Biochemist: A phenylalanine ends the chain of our target, bacterial D-ribose pyranase, and forms part of the site facing this antibody Fv.

The target: MKKDGILNTNLISEVAAIGHTQYLVIGDAGLPIPKGVNVLDISLTKGVPGFMQVLEAVNEELVSEAYILAEEIKEGNRELETQVHELLKEQPVTYVPHEEFKKLTEEAQVIVRTGETSSFANIILVAGVNF

The starting Fv: VH: EVQLVQSGAEVKKPGSSVKVSCKASGYTFSKLSISWVRQAPGQGLEWMGEIDPKDDTTYYAQKFQGRVTITADESTSTAYMELSSLRSEDTAVYYCARRSKLSSAALGYWGQGTLVTVSS VL: NFMLTQPHSVSESPGKTVTISCTRSSGSVILHGIQWYQQRPGSAPTTVIYRNTFRPSGVPDRFSGSIDSSSNSASLTISGLKTEDEADYYCQSYDNKINIIVFGGGTKLTVL

Co-folded model of the target and the binder:
């Protein structure tokens, strides 16, 4: 039994397989999934798991060097945006319109779908070098 | 403090080979890849290839495939670039550079450069 | 494979502002990122901007980066030009499909 960290074996496997500069997306329940992109759906029920819960767990296991958010989060989900910045604050952030965000997810190595129901609760993590 | 110190200038004849060294210090050598970049006189920067010292995985630019060999010696924290079948157009300054910890797509630390002159 | 296209040269007077563009031929500059290097004669390059808009510690804030997503380009802007800014400037990006580094052709900045 692992002492701590991610227990979901599929999520651990996906995080371990991410190479540097590849992209991991964590998305809310409503994020459209592009055709042909690897999807890990870990949603259980409405709001479970939450977006921040998943992001925190992934951040403990994945070395990331930058992240991308939709611009709409600034007005549509300011509290979540603040939580993301507090967690990742030393990393470069880029904002794009949500329509552009959805196009960028086409290049993702994996999209992790959560049960999150709040608006624009989506992030692209750019993987750094694993040690 | 991170440092990359390269071997000294060399003068070579066409058809021969050159091997340039790059000794790294100030970090754990196996953790970050070393790239080799050259610059002919008056010309731009040209990426040649890189090595990940952890497992000796190498990547080469198509232009140099078959002529360049990049190696690493973890025991001495030294990377090497060997270029064979030298021609006069291979006259250039050769740099080693380490990937940045802040942005792994960037080259954050550069050696001082090694001039290789190929003349008959 | 992709290419990075820069202007060959730019010039401007001391105290003025110059902008150098870098267009990536395929793959979004937002995802892949553009780095900018300054190279003075006889010296190794140094990073002035990484991942489109971020400055390393020690780089003056008159160096800034920006993105134009419609043209898939990044730009380096140097305001308050000084004579010591006269150098060659290279943009660089990474191809994460084949794990290669690509440089632009370089831009010679002249400060008149």
């Amino acid at each position: 039994m692992k002492k701590d960290g991610i227990l979901n074996t599929n999520l651990i496997s996906e995080v371990a397989a991410i190479g540097h500069t590849q992209y991991l997306v964590i998305g809310d329940a409503g994020l459209p999934i592009p055709k042909g992109v690897n999807v890990l759906d870990i949603s259980l029920t409405k709001g479970v798991p939450g977006f921040m819960q998943v992001l925190e767990a992934v951040n403990e296991e994945l070395v990331s060097e930058a992240y991308i958010l939709a611009e709409e989060i600034k007005e549509g989900n300011r509290e979540l945006e603040t939580q993301v910045h507090e967690l990742l604050k030393e990393q470069p952030v880029t904002y794009v319109p949500h329509e552009e965000f959805k196009k960028l997810t086409e290049e993702a190595q994996v999209i992790v779908r959560t049960g999150e129901t709040s608006s624009f609760a989506n992030i692209i993590l750019v993987a750094g070098v694993n040690f | 403090e991170v440092q990359l110190v390269q071997s000294g200038a060399e003068v070579k004849k066409p058809g021969s080979s050159v091997k340039v060294s790059c000794k790294a210090s100030g970090y754990t050598f196996s953790k970050l890849s070393i790239s080799w970049v050259r610059q002919a006189p008056g010309q731009g920067l040209e990426w040649m290839g890189e090595i990940d010292p952890k497992d000796d995985t190498t990547y080469y630019a198509q232009k140099f495939q078959g002529r360049v060999t990049i190696t690493a010696d973890e025991s001495t924290s030294t990377a090497y670039m060997e270029l064979s079948s030298l021609r006069s157009e291979d006259t250039a300054v050769y740099y080693c550079a380490r990937r940045s910890k802040l942005s792994s797509a960037a080259l954050g630390y550069w050696g001082q450069g090694t001039l290789v002159t190929v003349s008959s | 494979n992709f290419m990075l296209t820069q202007p060959h040269s730019v010039s401007e007077s001391p105290g003025k502002t110059v902008t150098i563009s870098c267009t990536r031929s395929s793959g979004s500059v937002i995802l892949h990122g553009i780095q900018w290097y300054q190279q003075r004669p006889g010296s190794a390059p140094t990073t002035v901007i990484y991942r489109n808009t971020f400055r390393p510690s020690g780089v003056p804030d008159r160096f800034s980066g920006s993105i134009d997503s419609s043209s898939n380009s990044a730009s380096l802007t140097i305001s308050g030009l000084k004579t010591e800014d006269e150098a060659d400037y290279y943009c660089q990006s990474y191809d994460n499909k084949i794990n290669i580094i690509v440089f632009g052709g370089g831009t010679k900045l002249t400060v008149l």

How do they meet?

Structural biologist: Every structure and binding outcome here is computed, not measured. Numbering is sequential along each chain; HC and LC mark heavy and light chain residues, and unmarked residues are the target's. HC Leu32 rests on that terminal Phe131, HC Ser104 hydrogen-bonds to His20 and Glu65, and the LC loops cover strands bearing Thr21, Tyr23, Ala66 and Val126.

Biochemist: Should the first trial's HC p.Leu32Phe + LC p.Phe54Asp be avoided?

Structural biologist: Yes, predicted binding drops. HC Phe32 meets Phe131 as leucine does, while LC Asp54 largely gives up phenylalanine's packing against Pro92. Neither mutation can be blamed separately, and the start remains the incumbent.

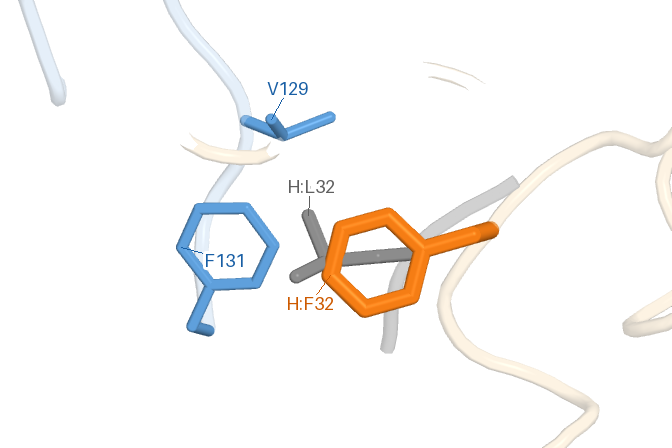
HC p.Leu32Phe near Val129 and Phe131, with the old side chain gray, the new orange and target residues blue. Dashes in these pictures mark polar contacts in a single prediction; the discussion ignores those that don't recur across predictions.

Biochemist: How does HC p.Arg99His + HC p.Leu102Lys compare with the incumbent?

Structural biologist: It probably matches it, so the incumbent stays. Both CDR-H3 positions are peripheral: HC 99 loses a glancing contact with His20, and HC 102 only brushes Glu65 either way.

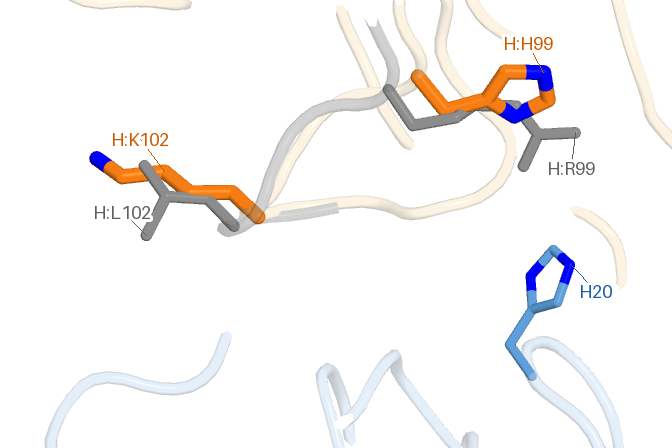
HC p.Arg99His + HC p.Leu102Lys, with target His20.

Biochemist: True or false: LC p.Gly33Phe and the incumbent bind about equally?

Structural biologist: False; the variant is predicted to bind better and becomes the incumbent. Glycine makes no stable contact from this CDR-L1 position, whereas the ring reaches Ala66 and Val126, plausibly burying nonpolar surface. LC Arg51 trades Ala66 for a salt bridge with Glu65, and LC His32 leaves Tyr23 and packs against Glu107.

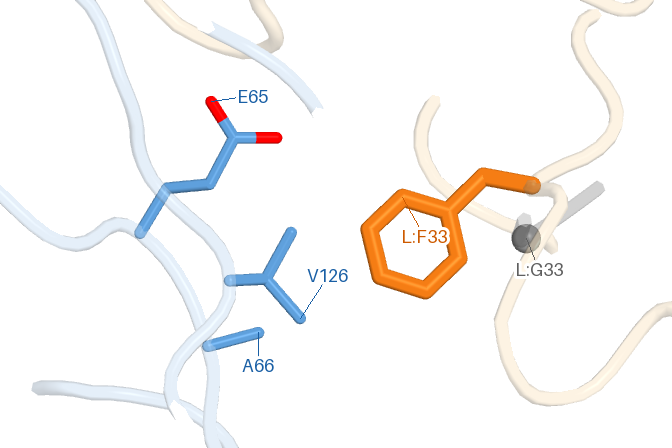
LC p.Gly33Phe, with target Glu65, Ala66 and Val126.

Biochemist: Could HC p.Ala105Ser weaken the interaction?

Structural biologist: Unlikely; it is expected to strengthen it, and is kept. Either residue only grazes Thr21, but nearby HC Ser103 gains a hydrogen bond to Glu65, suggesting an indirect effect through CDR-H3.

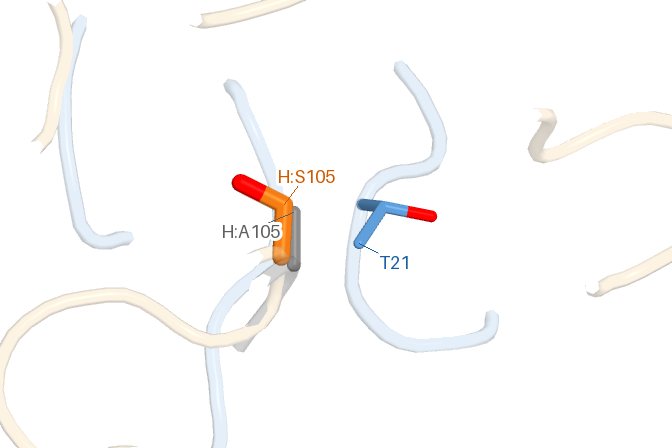
HC p.Ala105Ser, with target Thr21.

Biochemist: Should LC p.Asn96Ser be avoided?

Structural biologist: Yes, modelled binding falls sharply. This CDR-L3 asparagine hydrogen-bonds to Tyr23 and the Thr21 backbone. Serine holds neither here, perhaps because it is too short to bridge them.

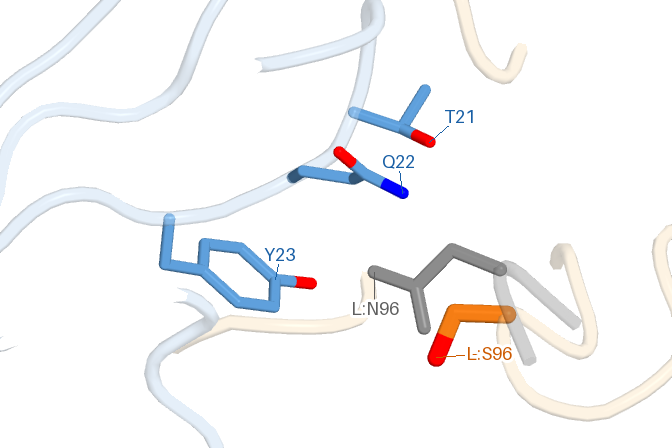
LC p.Asn96Ser, with target Thr21, Gln22 and Tyr23.

Biochemist: How does LC p.Phe33Ile fare against the incumbent?

Structural biologist: It probably underperforms by a wide margin. The Val126 contact disappears, as does the bond from HC Ser103 to Glu65. Being hydrophobic is apparently insufficient without the ring's reach.

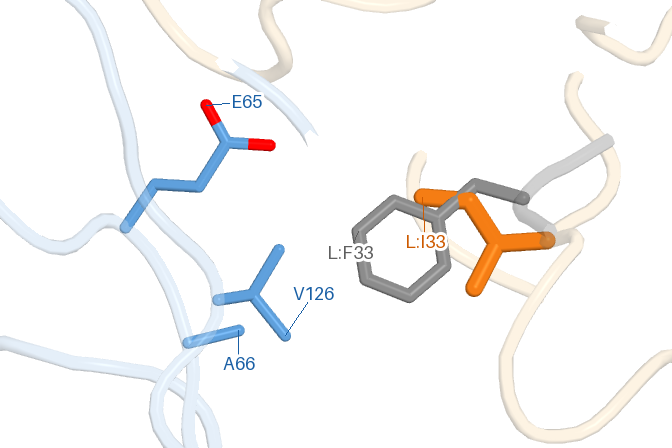
LC p.Phe33Ile, with target Glu65, Ala66 and Val126.

Biochemist: True or false: HC p.Leu32Phe + LC p.Asn96Ser binds about as well as the incumbent?

Structural biologist: False; computed binding is far worse. HC Phe32 retains Phe131. This time LC Ser96 packs against and hydrogen-bonds to Thr21, but the Tyr23 bond is again missing, and HC Ser103 releases Glu65. That fits a need to bridge Thr21 and Tyr23.

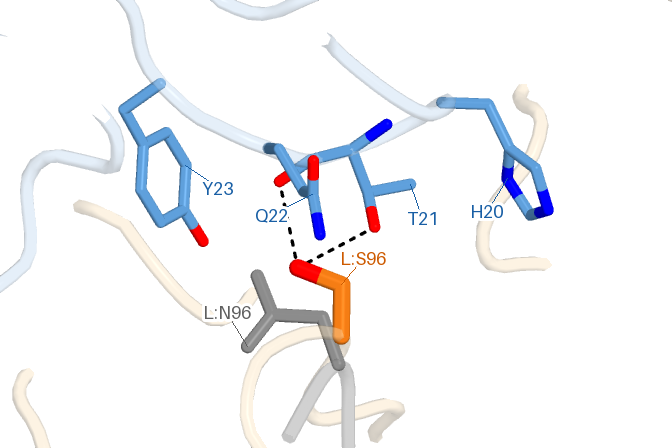
LC p.Asn96Ser, with target His20, Thr21, Gln22 and Tyr23.

Biochemist: Could HC p.Lys101Ile weaken the interaction?

Structural biologist: Yes, weaker binding is predicted. Both side chains lie against Phe131 from CDR-H3, so the contacts don't explain the loss.

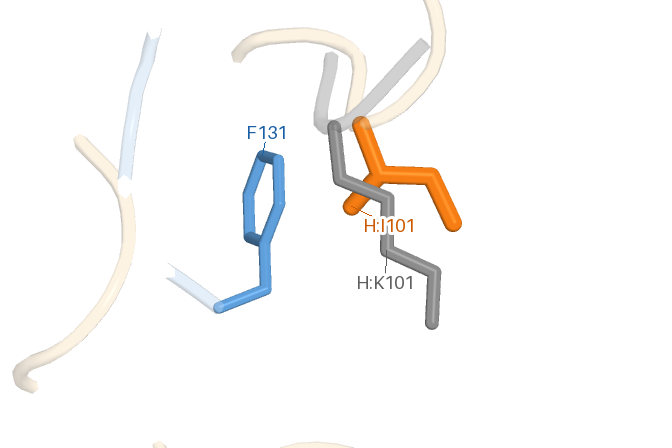
HC p.Lys101Ile, with target Phe131.

Biochemist: Is LC p.His32Arg a mutation to avoid?

Structural biologist: Yes, predicted binding drops steeply. Histidine packs against Glu107 and hydrogen-bonds to it; arginine keeps the packing and forms a salt bridge. That looks attractive, so the cause is unclear, though confining and desolvating a long charged side chain may cost more than the pairing repays.

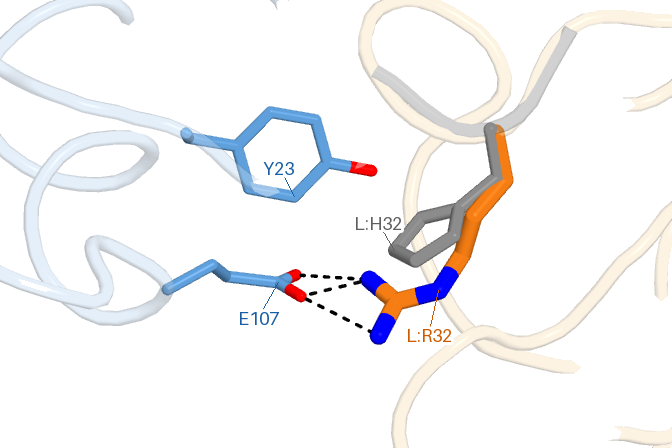
LC p.His32Arg, with target Tyr23 and Glu107.

Biochemist: How do you rate LC p.Leu31Ile against the incumbent?

Structural biologist: It probably does far worse. Leucine sits among Tyr23, Leu104 and Glu107, with a backbone hydrogen bond to Tyr23. Isoleucine still touches Tyr23 but exchanges the helical partners for Ile68 and Val126. Both the backbone bond and the bond from LC Asn96 to Tyr23 vanish. Branching next to the backbone may displace the loop.

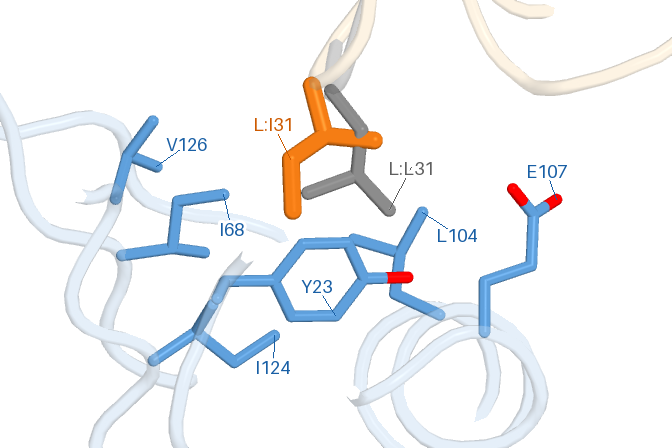
LC p.Leu31Ile, with target Tyr23, Ile68, Leu104, Glu107, Ile124 and Val126.

Biochemist: True or false: HC p.Ser104Ala + LC p.Phe54Glu leaves binding about the same?

Structural biologist: False; modelled binding improves, making this the incumbent. HC Ala104 loses serine's side-chain bond to Glu65, keeps the backbone bond and His20 packing, and adds Gly128, so a methyl group may suit this spot. LC Glu54, in CDR-L2, mostly leaves Pro92, while LC Phe33 gains packing against Ala66 and LC Arg51 against Glu65. The credit belongs to the pair.

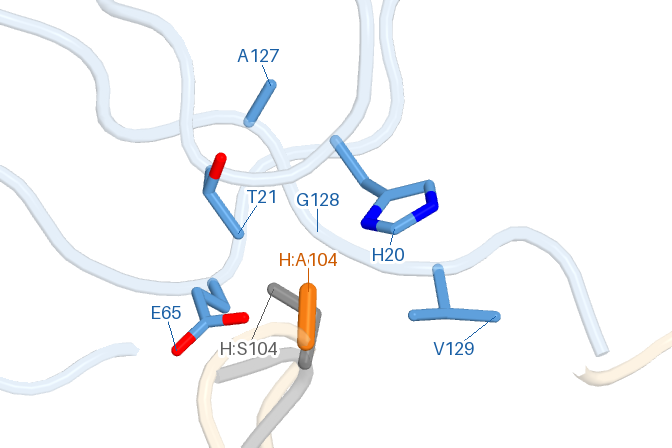
HC p.Ser104Ala, with target His20, Thr21, Glu65, Ala127, Gly128 and Val129.

Biochemist: Could LC p.Ile30Val + LC p.Phe33Gly weaken the interaction?

Structural biologist: Yes, a large loss is predicted. LC Val30 keeps Val96 and Leu104 and adds Ile68 and Thr94, but LC Gly33 abandons Ala66 and Val126. Earlier trials point to the missing ring; valine's own effect is unresolved.

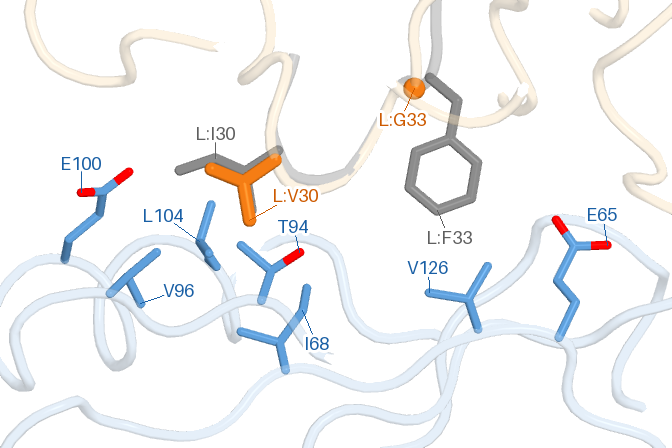
LC p.Ile30Val + LC p.Phe33Gly, with target residues including Ile68, Thr94, Val96, Leu104 and Val126.

Biochemist: Should we avoid HC p.Lys31Asn + LC p.Phe33Trp?

Structural biologist: Yes, computed binding declines. In CDR-H1, HC Asn31 loses lysine's contact with Phe131. LC Trp33 keeps Ala66 and Val126 and reaches Glu65, but LC Arg51 stops packing there and HC Ala104 leaves Gly128. The bigger ring may crowd its neighbours, though either mutation could be responsible.

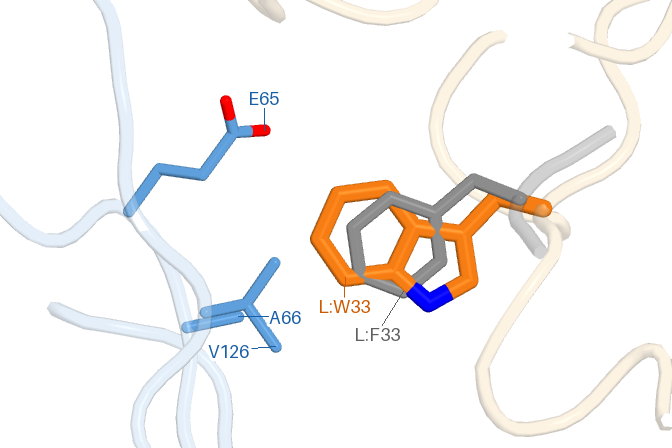
LC p.Phe33Trp, with target Glu65, Ala66 and Val126.

Biochemist: How does HC p.Leu102Gln measure up to the incumbent?

Structural biologist: It probably ties, and is not adopted. Leucine has no lasting contact and glutamine merely skims Glu65, consistent with a tolerant position at the interface's edge.

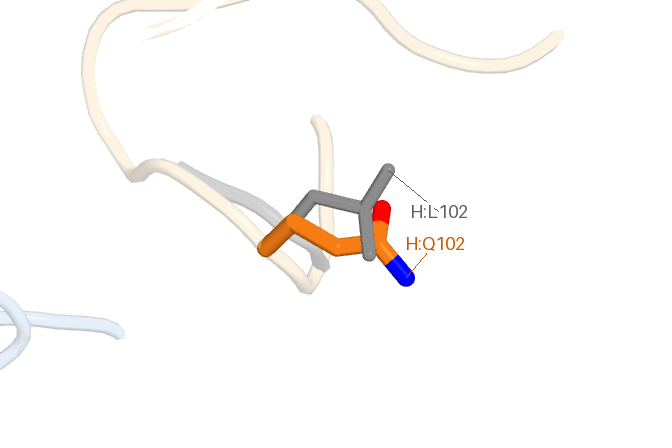
HC p.Leu102Gln, with no target residue close enough to draw.

Biochemist: True or false: HC p.Ser100Gly and the incumbent bind about equally?

Structural biologist: False; the variant is predicted to bind worse. Serine's faint contact with Val129 goes, and other contacts shift: HC Ala104 loses Gly128 and packing against Glu65 and Glu107 thins, although HC Leu32 gains Val129 and LC Asn96 engages Thr21 further. Glycine may loosen CDR-H3.

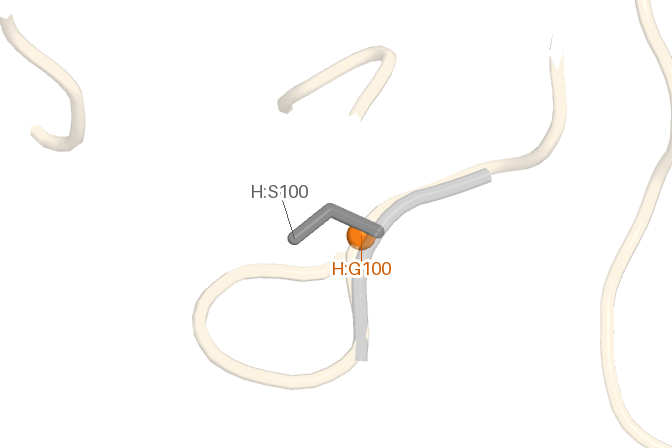
HC p.Ser100Gly, with no target residue near enough to show.

Biochemist: Could LC p.Phe33Ser + LC p.Arg51Lys weaken the interaction?

Structural biologist: Yes, it is expected to weaken it greatly. LC Ser33 loses Ala66 and Val126. LC Lys51 still lies against Glu65, but bonds to its backbone instead of forming the salt bridge, and loses Pro92. Removing the ring probably contributes; lysine's share is unknown.

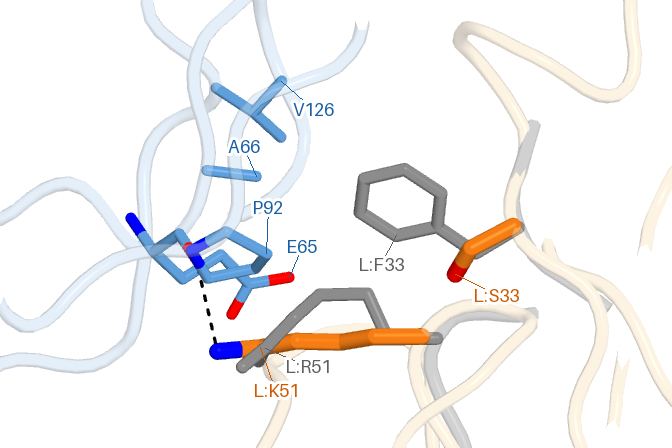
LC p.Phe33Ser + LC p.Arg51Lys, with target Glu65, Ala66, Pro92 and Val126.

Biochemist: Which design comes out best overall?

Structural biologist: The one carrying HC p.Ser104Ala + HC p.Ala105Ser + LC p.Gly33Phe + LC p.Phe54Glu. It is predicted to bind far better than the start, with a confidently modelled interface.

Its sequence: VH: EVQLVQSGAEVKKPGSSVKVSCKASGYTFSKLSISWVRQAPGQGLEWMGEIDPKDDTTYYAQKFQGRVTITADESTSTAYMELSSLRSEDTAVYYCARRSKLSASALGYWGQGTLVTVSS VL: NFMLTQPHSVSESPGKTVTISCTRSSGSVILHFIQWYQQRPGSAPTTVIYRNTERPSGVPDRFSGSIDSSSNSASLTISGLKTEDEADYYCQSYDNKINIIVFGGGTKLTVL

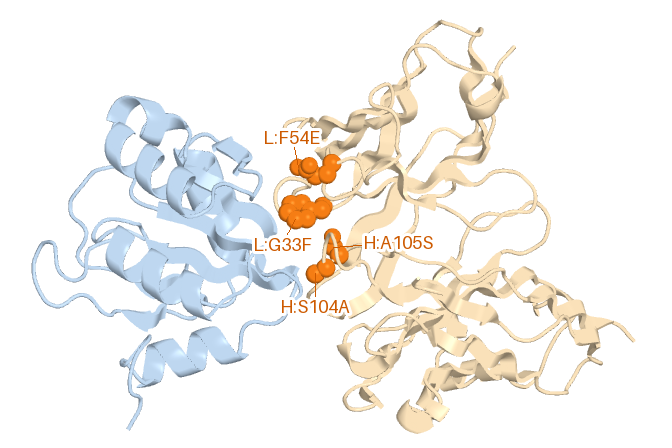
The final complex, with the target pale blue, the binder pale orange and side chains differing from the start as orange spheres.

Biochemist: So what does this target want from a binder?

Structural biologist: The predictions favor a closely fitted CDR-L1: LC Leu31 between Tyr23 and Leu104, LC His32 on Glu107, and LC Phe33 over Ala66 and Val126. They also favor the LC Asn96 amide bridging Thr21 and Tyr23. In the best model, Glu65 takes a positive partner, LC Arg51, and hydrogen bonds from small CDR-H3 residues, HC Ser103 and the HC Ala104 backbone, with HC Ser105 perhaps helping indirectly. Phe131 nestles against HC Tyr27, HC Lys31, HC Leu32 and HC Lys101.

HC 102 appears tolerant, and LC 54 need not be aromatic. The predictions disfavor smaller side chains at LC 33, serine at LC 96, isoleucine at LC 31 or HC 101, glycine at HC 100, and arginine at LC 32, despite its salt bridge.